Changing a nanobody against an ester cyclase

The target, an ester cyclase from an Anaerolineales bacterium: MTPEEKMALVKGLILSRDVEAARQHPGLAEEIPMLQMLAIAFSDVEVAVPLQFCDGDWVATQAIYHQTHTGSFMGIPATNKRIKTEVLMFHRVVDGKIVQQHSQANSAEMMGELGALRRFDH

The starting nanobody: EVQLVESGGGLVQPGGSLRLSCVGSGRDFDDYLFGWYRQAPGQEPEFLARILLDDRTFYADSVKGRFTISRDLAKSTVYLQMDYLKPEDTAVYYCNAFDVNFFSLAWGQGTQVTVSS

Structure prediction before any mutation:
């Protein structure tokens, strides 16, 4: 695959939020239960990918999620707040499959906006 | 990865009290949201309590006012104080830990609580 094809594969999965498509990728298997839990807790989901690049097998992606907390999440009742979350992700793409994933979410800010944690301004 | 071990379960009479403990090992204990769940035979797991990184707490309506979650970071331990116990509280009690940075869950093995006369 070309670098552009690898980036499009990863971006397509992120934008679609298609759990069944994600199951076709070995490197995403451990994420599936959390993806299902988030789908229950949040609705009206908008996703953007402002930045993406590829070097060798690795695709780096910045995803920005805007979503409304309409269901229970980790025992925190629905707040109906609109939440912005940034996720930075690295995916290793080999032979058209994602075989590895690493990610870091700014979930402390998300939990703070849900009333879960003290927020830190940066 | 954090590993969790519950203890403190047992047989108690209605109206009695128990304190459950959940001891963690592995990673830094203060990176997690801890919670308690219970499951009676043939039923779905029920959320009971959550404690946040800033020590705010949340409770299911069924136990609010009777159960109290707390933690002691120096001992790597989460507690569930259970007061005014009823026969309906009979279940296996589980603690869990949620890593907010990696969106991963760990569960303990459970401890049995039986409330009967």
């Amino acid at each position: 695959m070309t670098p552009e094809e690898k980036m499009a594969l990863v971006k397509g999965l992120i934008l679609s939020r298609d759990v069944e498509a994600a199951r076709q990728h070995p490197g995403l298997a451990e994420e599936i239960p959390m993806l299902q839990m988030l789908a229950i807790a949040f609705s009206d989901v908008e996703v953007a990918v402002p930045l993406q690049f590829c070097d060798g097998d690795w695709v780096a992606t910045q995803a920005i999620y805007h979503q409304t907390h309409t269901g229970s999440f980790m025992g925190i009742p629905a707040t109906n707040k609109r939440i912005k979350t940034e996720v930075l992700m690295f995916h290793r793409v080999v032979d058209g499959k994602i075989v590895q994933q690493h990610s870091q979410a700014n979930s402390a800010e998300m939990m703070g906006e849900l009333g879960a944690l003290r927020r830190f301004d940066h | 990865e954090v590993q969790l071990v519950e203890s403190g379960g047992g047989l108690v009479q209605p109206g009695g009290s128990l304190r459950l403990s959940c001891v963690g090992s592995g990673r830094d204990f203060d990176d997690y949201l801890f919670g308690w769940y219970r499951q009676a035979p043939g039923q779905e797991p029920e959320f009971l309590a959550r404690i946040l990184l800033d020590d705010r707490t949340f409770y299911a309506d069924s136990v609010k006012g009777r159960f109290t979650i707390s933690r002691d970071l120096a001992k790597s331990t989460v507690y569930l104080q259970m007061d005014y116990l009823k026969p309906e509280d009979t279940a296996v009690y589980y603690c869990n830990a949620f890593d907010v940075n990696f969106f991963s869950l760990a569960w303990g093995q459970g401890t049995q609580v039986t409330v009967s006369s």

The site on the target includes helical stretches around Met34 and Met111, strand residues Val87 and Ser103 to Ala105, and loops spanning Phe73 to Pro77 and Gly115 to Arg119. Numbering runs sequentially along each chain, with no antibody scheme. All structures and binding effects here are computed, not measured. Each round mutates the best binder so far, the parent.

Q: True or false: the F34L/R50S variant is predicted to bind less tightly than the starting design.

A: False; it is predicted to bind more tightly and becomes the parent. In CDR2, Ser50 keeps the hydrogen bond that Arg50 makes to the backbone of target Met74. In CDR1, Leu34 grazes that methionine, where Phe34 has no steady contact. Binder Leu33 and Phe47 now pack against Met74 too, so the smaller side chains may let it settle in.

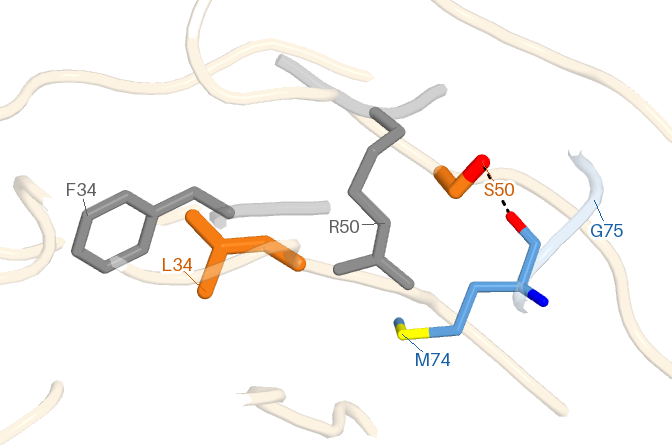
R50S and F34L near target Met74 and Gly75, with old side chains gray, new ones orange and target residues blue. Each close-up shows one of several predicted models, with close polar atoms joined by dashes; the text follows the consensus of the predictions, so the two can differ.

Q: True or false: F58Y/F98L strengthens predicted binding.

A: True, predicted binding improves, and both mutations are kept. Tyr58 in CDR2 lies against target Gly75, Ile76 and Pro77, just as phenylalanine does. In CDR3, Leu98 keeps target Phe73 and trades Met34 for Met74 and Met111. A flexible aliphatic side chain may suit these methionines better than a rigid ring, though neither mutation is tested alone.

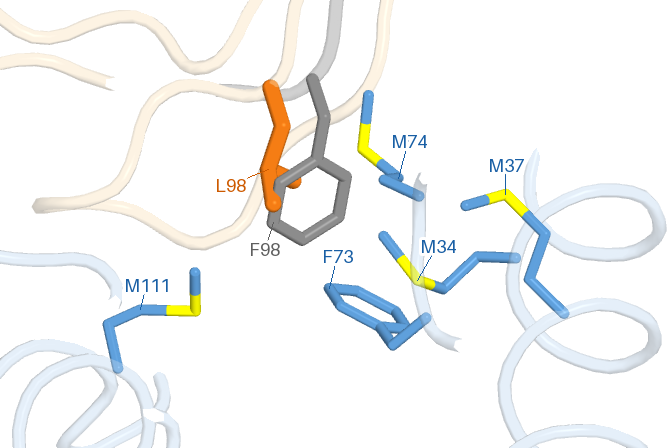
F98L among target Met34, Met37, Phe73, Met74 and Met111.

Q: Would you expect S50R/D54N to loosen the binder's hold?

A: Yes, it loosens in the model, and the parent stays. Binder Asn54 bonds to the backbone of target Gly115, where Asp54 only brushes Arg118, but binder Arg56 loses its own bond to Gly115. Arg50 still bonds to target Met74, while binder Leu33 and Phe47 lose their packing there. This reverses their gains from the first round, suggesting that arginine crowds the methionine.

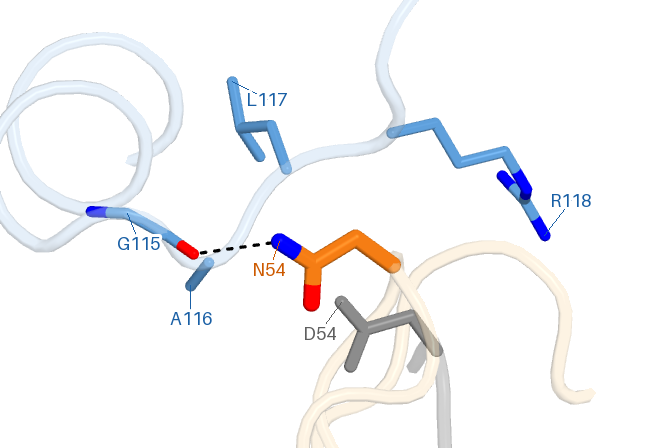
D54N beside target Gly115 to Arg118.

Q: Does L52Q/L98Y weaken or strengthen predicted binding?

A: It weakens it greatly, so the pair is dropped. Binder Leu52 packs on target Ala116, whereas Gln52 only skims Ala116 and Ile76. Tyr98 keeps target Phe73 and Met74 but exchanges Met111 for Met34. Both mutations bring polar groups to greasy surfaces, which probably repay little of the cost of shedding water.

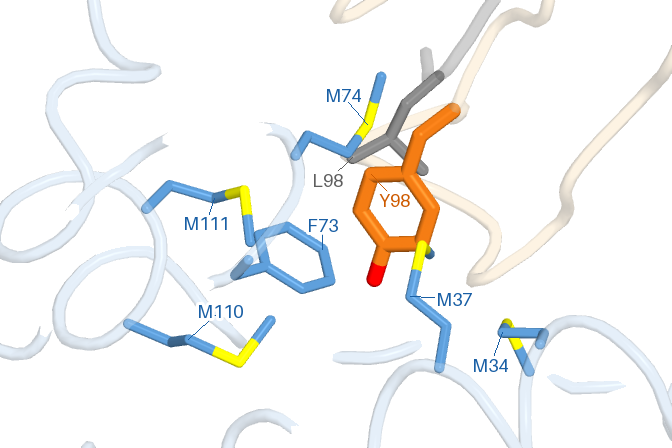
L98Y among target Met34, Met37, Phe73, Met74, Met110 and Met111.

Q: Does D54N/Y58L bring about stronger predicted binding than the parent's?

A: Yes, stronger binding is predicted, making this the new parent. Binder Asn54 again bonds to the backbone of target Gly115 and now rests on Ala116 as well. Leu58 keeps target Gly75 and Ile76 while giving up Pro77. Since D54N succeeds here without S50R, the arginine looks the likelier cause of the third round's loss.

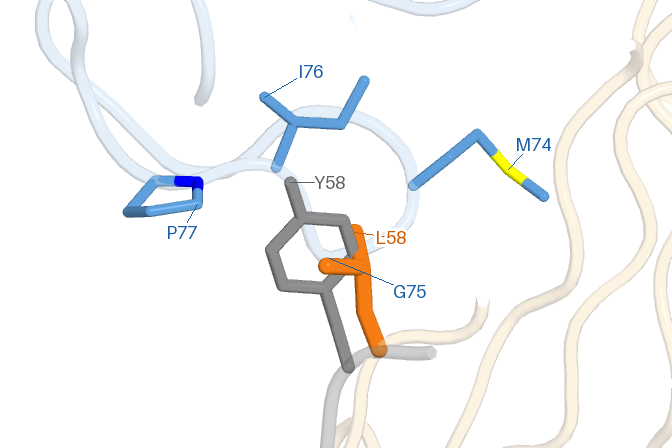
Y58L beside target Met74 to Pro77.

Q: What is the net effect on predicted binding of L53I/L58Y?

A: A net loss is predicted, and the parent stands. Binder Leu53 packs on target Arg118, but Ile53 makes only glancing contact with Arg118 and Ala116, and neighbouring Asn54 loses its packing on Ala116. Tyr58 regains target Pro77, evidently without offsetting whatever is lost.

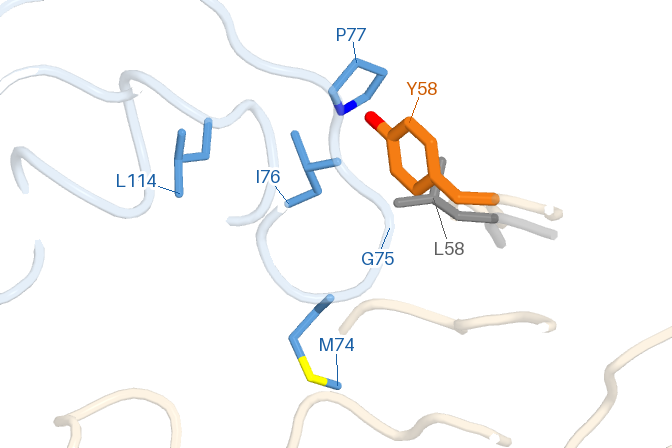
L58Y with target Met74 to Pro77 and Leu114.

Q: True or false: the L33S/L105P variant is predicted to bind less tightly than the parent.

A: True, far less tightly in the model, and it is discarded. Binder Leu33 spans target Met74 and Met111, while the small, polar serine reaches only Met74. Binder Leu105 covers target Pro33, Met34 and Met37; proline keeps just Met34 and may strain the CDR3 backbone. The salt bridge from binder Asp31 to target Arg118 also disappears.

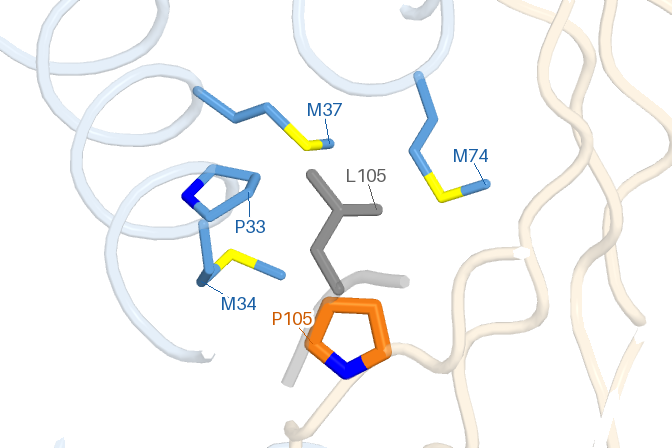
L105P near target Pro33, Met34, Met37 and Met74.

Q: True or false: L58Y/F103L/S104R/L105G strengthens predicted binding.

A: True, predicted binding improves, and the whole set is carried forward. Binder Leu103 gives up phenylalanine's contacts with target Leu38, Phe73, Ser107 and Met110, keeps Met34 and Ala105, and reaches Val87 and Ser103 on the strands. Binder Arg104 lies against target Glu30, where serine only grazes Met34. Gly105 trades leucine's packing for a backbone-to-backbone hydrogen bond with that glutamate, which also gains a salt bridge from binder Arg27. Tyr58 touches the same residues as leucine. CDR3 seems to reseat, perhaps helped by glycine's flexibility, but no single mutation can take the credit.

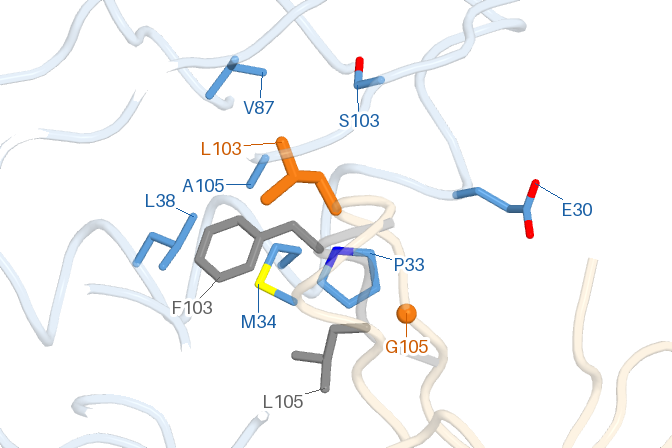
F103L and L105G with target Glu30, Pro33, Met34, Leu38, Val87, Ser103 and Ala105.

Q: Would you expect L53I/N101L to loosen the binder's hold?

A: No, the predicted hold is about the same, and the parent is retained. Binder Ile53 stays on target Ala116 and adds Arg118, but lacks leucine's backbone bond to Gly115. Binder Leu101 keeps asparagine's packing on target Met111 and adds Gln104. Its bond to target Ala105 survives, plausibly because that bond uses only backbone atoms.

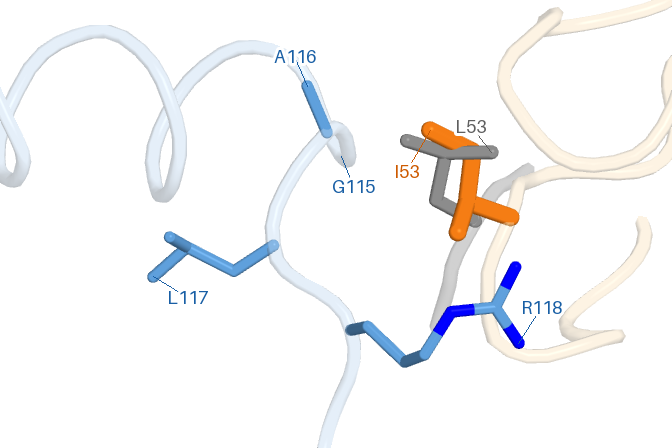
L53I beside target Gly115 to Arg118.

Q: Does L33I/L34I weaken or strengthen predicted binding?

A: It weakens it sharply, and neither mutation is kept. Binder Leu33 touches target Phe73, Met74 and Ala116, while isoleucine holds only Met74. Binder position 34 grazes Met74 either way. The nanobody shifts, losing its salt bridges to target Glu30 and Arg118. Branching next to the backbone may fit poorly in this part of CDR1.

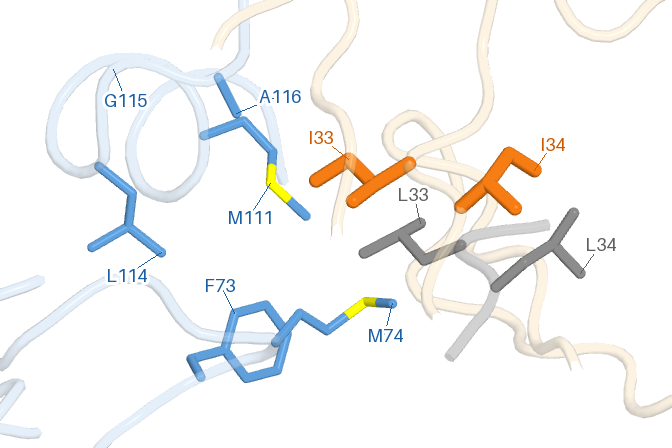
L33I and L34I with target Phe73, Met74, Met111 and Leu114 to Ala116.

Q: Does S50R/L53F bring about stronger predicted binding than the parent's?

A: No, predicted binding is far weaker, and the pair is rejected. In the parent, binder Ser50 bonds to target Met74, and Leu53 bonds to Gly115 and packs on Ala116. The variant has no reliable modelled arrangement, so its contacts cannot be read. Crowding by Arg50 would fit earlier rounds, but Phe53 may contribute.

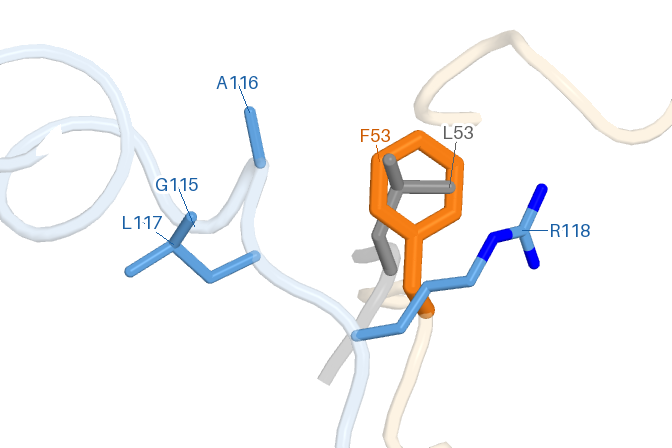
L53F near target Gly115 to Arg118, with the variant laid onto the parent's pose.

Q: What is the net effect on predicted binding of D31W/L52I/L98I/L103M?

A: A large predicted loss, leaving the parent in place. Binder Trp31 forfeits aspartate's salt bridge to target Arg118 and finds no steady partner. Ile52 keeps target Ile76 but loses Met74 and Gly115. Ile98 loses target Phe73, and Met103 loses target Val87. The leucine replacements are all hydrophobic, so shape may matter alongside the missing charge.

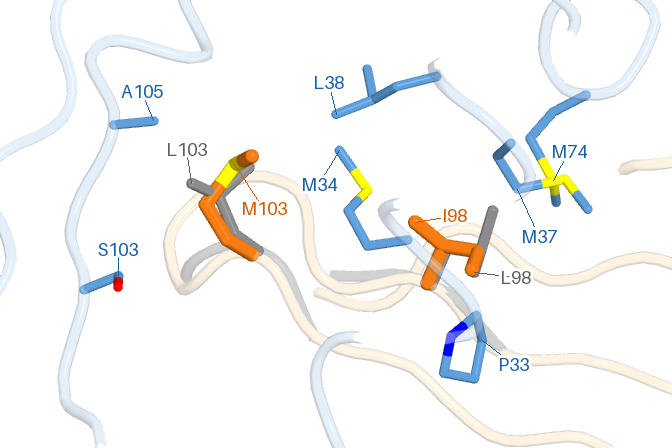
L103M and L98I with target Pro33, Met34, Met37, Leu38, Met74, Ser103 and Ala105.

Q: True or false: the R27H/L103W variant is predicted to bind less tightly than the parent.

A: True, it is predicted to bind less tightly and is set aside. Binder His27, shorter and mostly neutral, loses arginine's salt bridge to target Glu30. Trp103 spreads farther than leucine, reaching target Glu31, Leu38, Tyr65, Thr85 and Met110, yet binder Leu53 loses its contacts with target Gly115 and Ala116. Broader contact in one place need not improve the whole fit.

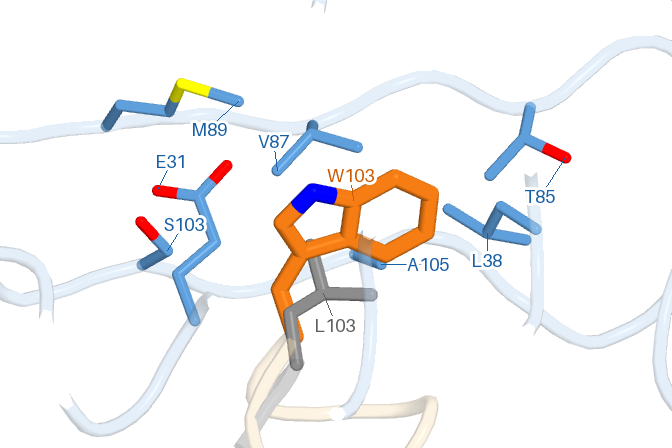
L103W among target Glu31, Leu38, Thr85, Val87, Met89, Ser103 and Ala105.

Q: True or false: L52H/D99M strengthens predicted binding.

A: False; predicted binding gets much weaker, and the parent stays. Binder His52 keeps leucine's packing on target Met74 and Ile76, loses Gly115 and adds a bond to the Met74 backbone. Binder position 99 only brushes target Met34, before and after. Elsewhere, target Glu30 loses binder Arg27 and Arg104 and lies near the like-charged binder Glu1. The local contacts hardly explain so large a loss.

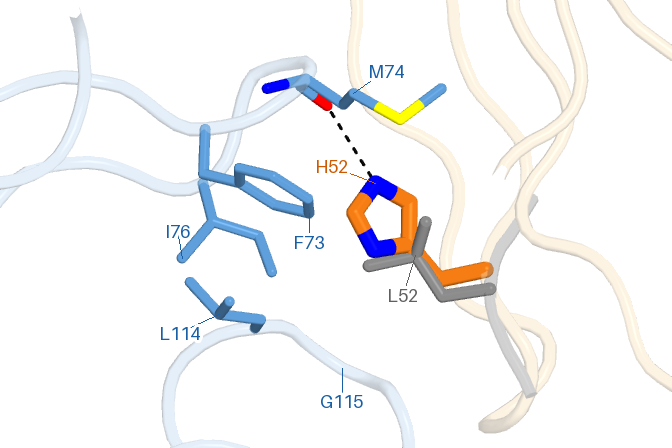
L52H with target Phe73, Met74, Ile76, Leu114 and Gly115.

Q: Would you expect D30E/L33V/L52R/G105L to loosen the binder's hold?

A: Yes, the predicted hold loosens greatly, and none is kept. No trustworthy complex emerges, so only the parent's contacts offer clues. Binder Leu33 and Leu52 both pack around target Met74, where valine may fall short and arginine would bury a charge. Binder Asp30 and Gly105 make backbone hydrogen bonds to target Arg118 and Glu30, respectively, which could also be disturbed.

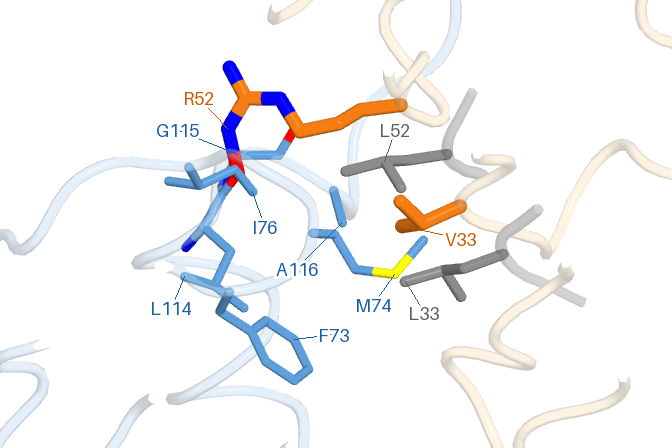
L52R and L33V with target Phe73, Met74, Ile76 and Leu114 to Ala116.

Q: Does Y58F/L98F weaken or strengthen predicted binding?

A: It weakens it severely, so the parent is unchanged. Binder Phe58 keeps tyrosine's contacts and adds target Pro77. Phe98 holds target Met37, Phe73 and Met74 but loses leucine's contacts with Pro33 and Met34, and the salt bridge from binder Arg27 to target Glu30 breaks. With the second and fourth rounds, this suggests that a ring fits poorly at binder position 98.

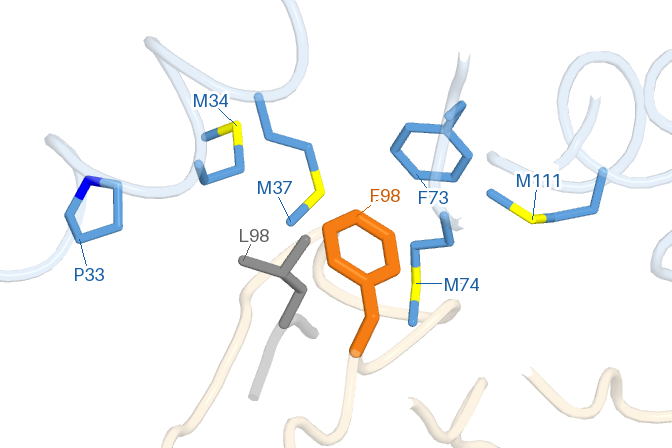
L98F among target Pro33, Met34, Met37, Phe73, Met74 and Met111.

Q: Does L52F/L103Y bring about stronger predicted binding than the parent's?

A: No, predicted binding weakens greatly, and the pair is dropped. Binder Phe52 adds target Phe73, Met111 and Ala116 while losing Gly115. Tyr103 exchanges target Ser103 and Ala105 for Glu31 and Leu38. Hydrogen bonds from binder Leu53 to target Gly115 and from binder Asp30 to target Arg118 vanish, so the rings may be propping the surfaces apart.

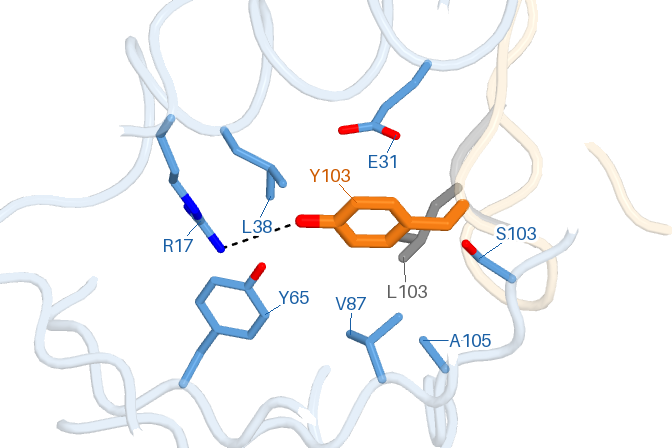
L103Y among target Arg17, Glu31, Leu38, Tyr65, Val87, Ser103 and Ala105.

The best design is the parent from the eighth round, carrying F34L/R50S/D54N/F58Y/F98L/F103L/S104R/L105G. It is predicted to bind far better than the start, with a confidently modelled interface.

Its sequence: EVQLVESGGGLVQPGGSLRLSCVGSGRDFDDYLLGWYRQAPGQEPEFLASILLNDRTYYADSVKGRFTISRDLAKSTVYLQMDYLKPEDTAVYYCNALDVNFLRGAWGQGTQVTVSS

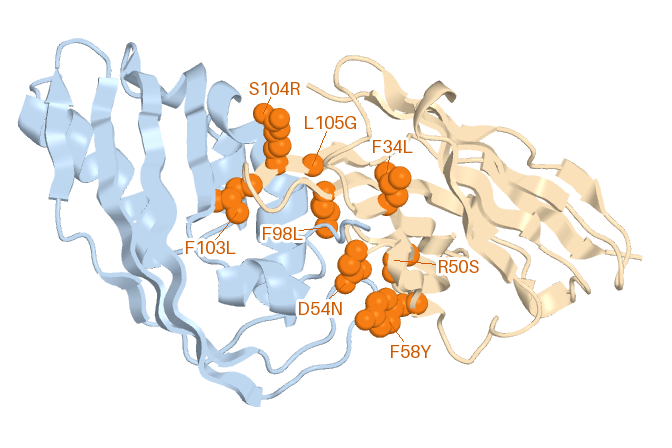
The whole final complex, target pale blue and binder pale orange, with side chains that differ from the start as orange spheres.

What does this target want? The predictions favor leucines at binder positions 33, 52 and 98 around target Met74 and its hydrophobic neighbours, a small serine at 50 bonding to that methionine's backbone, and leucine at 103 reaching the strands. At the edges, they favor binder Arg27, Arg104 and Gly105 by target Glu30, binder Asp31 opposite target Arg118, and binder Asn54 along that arginine's loop. Binder positions 58 and 101 appear more forgiving.

They disfavor arginine at binder position 50, rings at 52, 98 and 103, and polar or beta-branched replacements at 33, 52 and 98. Since the mutations always come in groups, each preference is an inference, but together they point to a snug aliphatic centre bordered by complementary charges.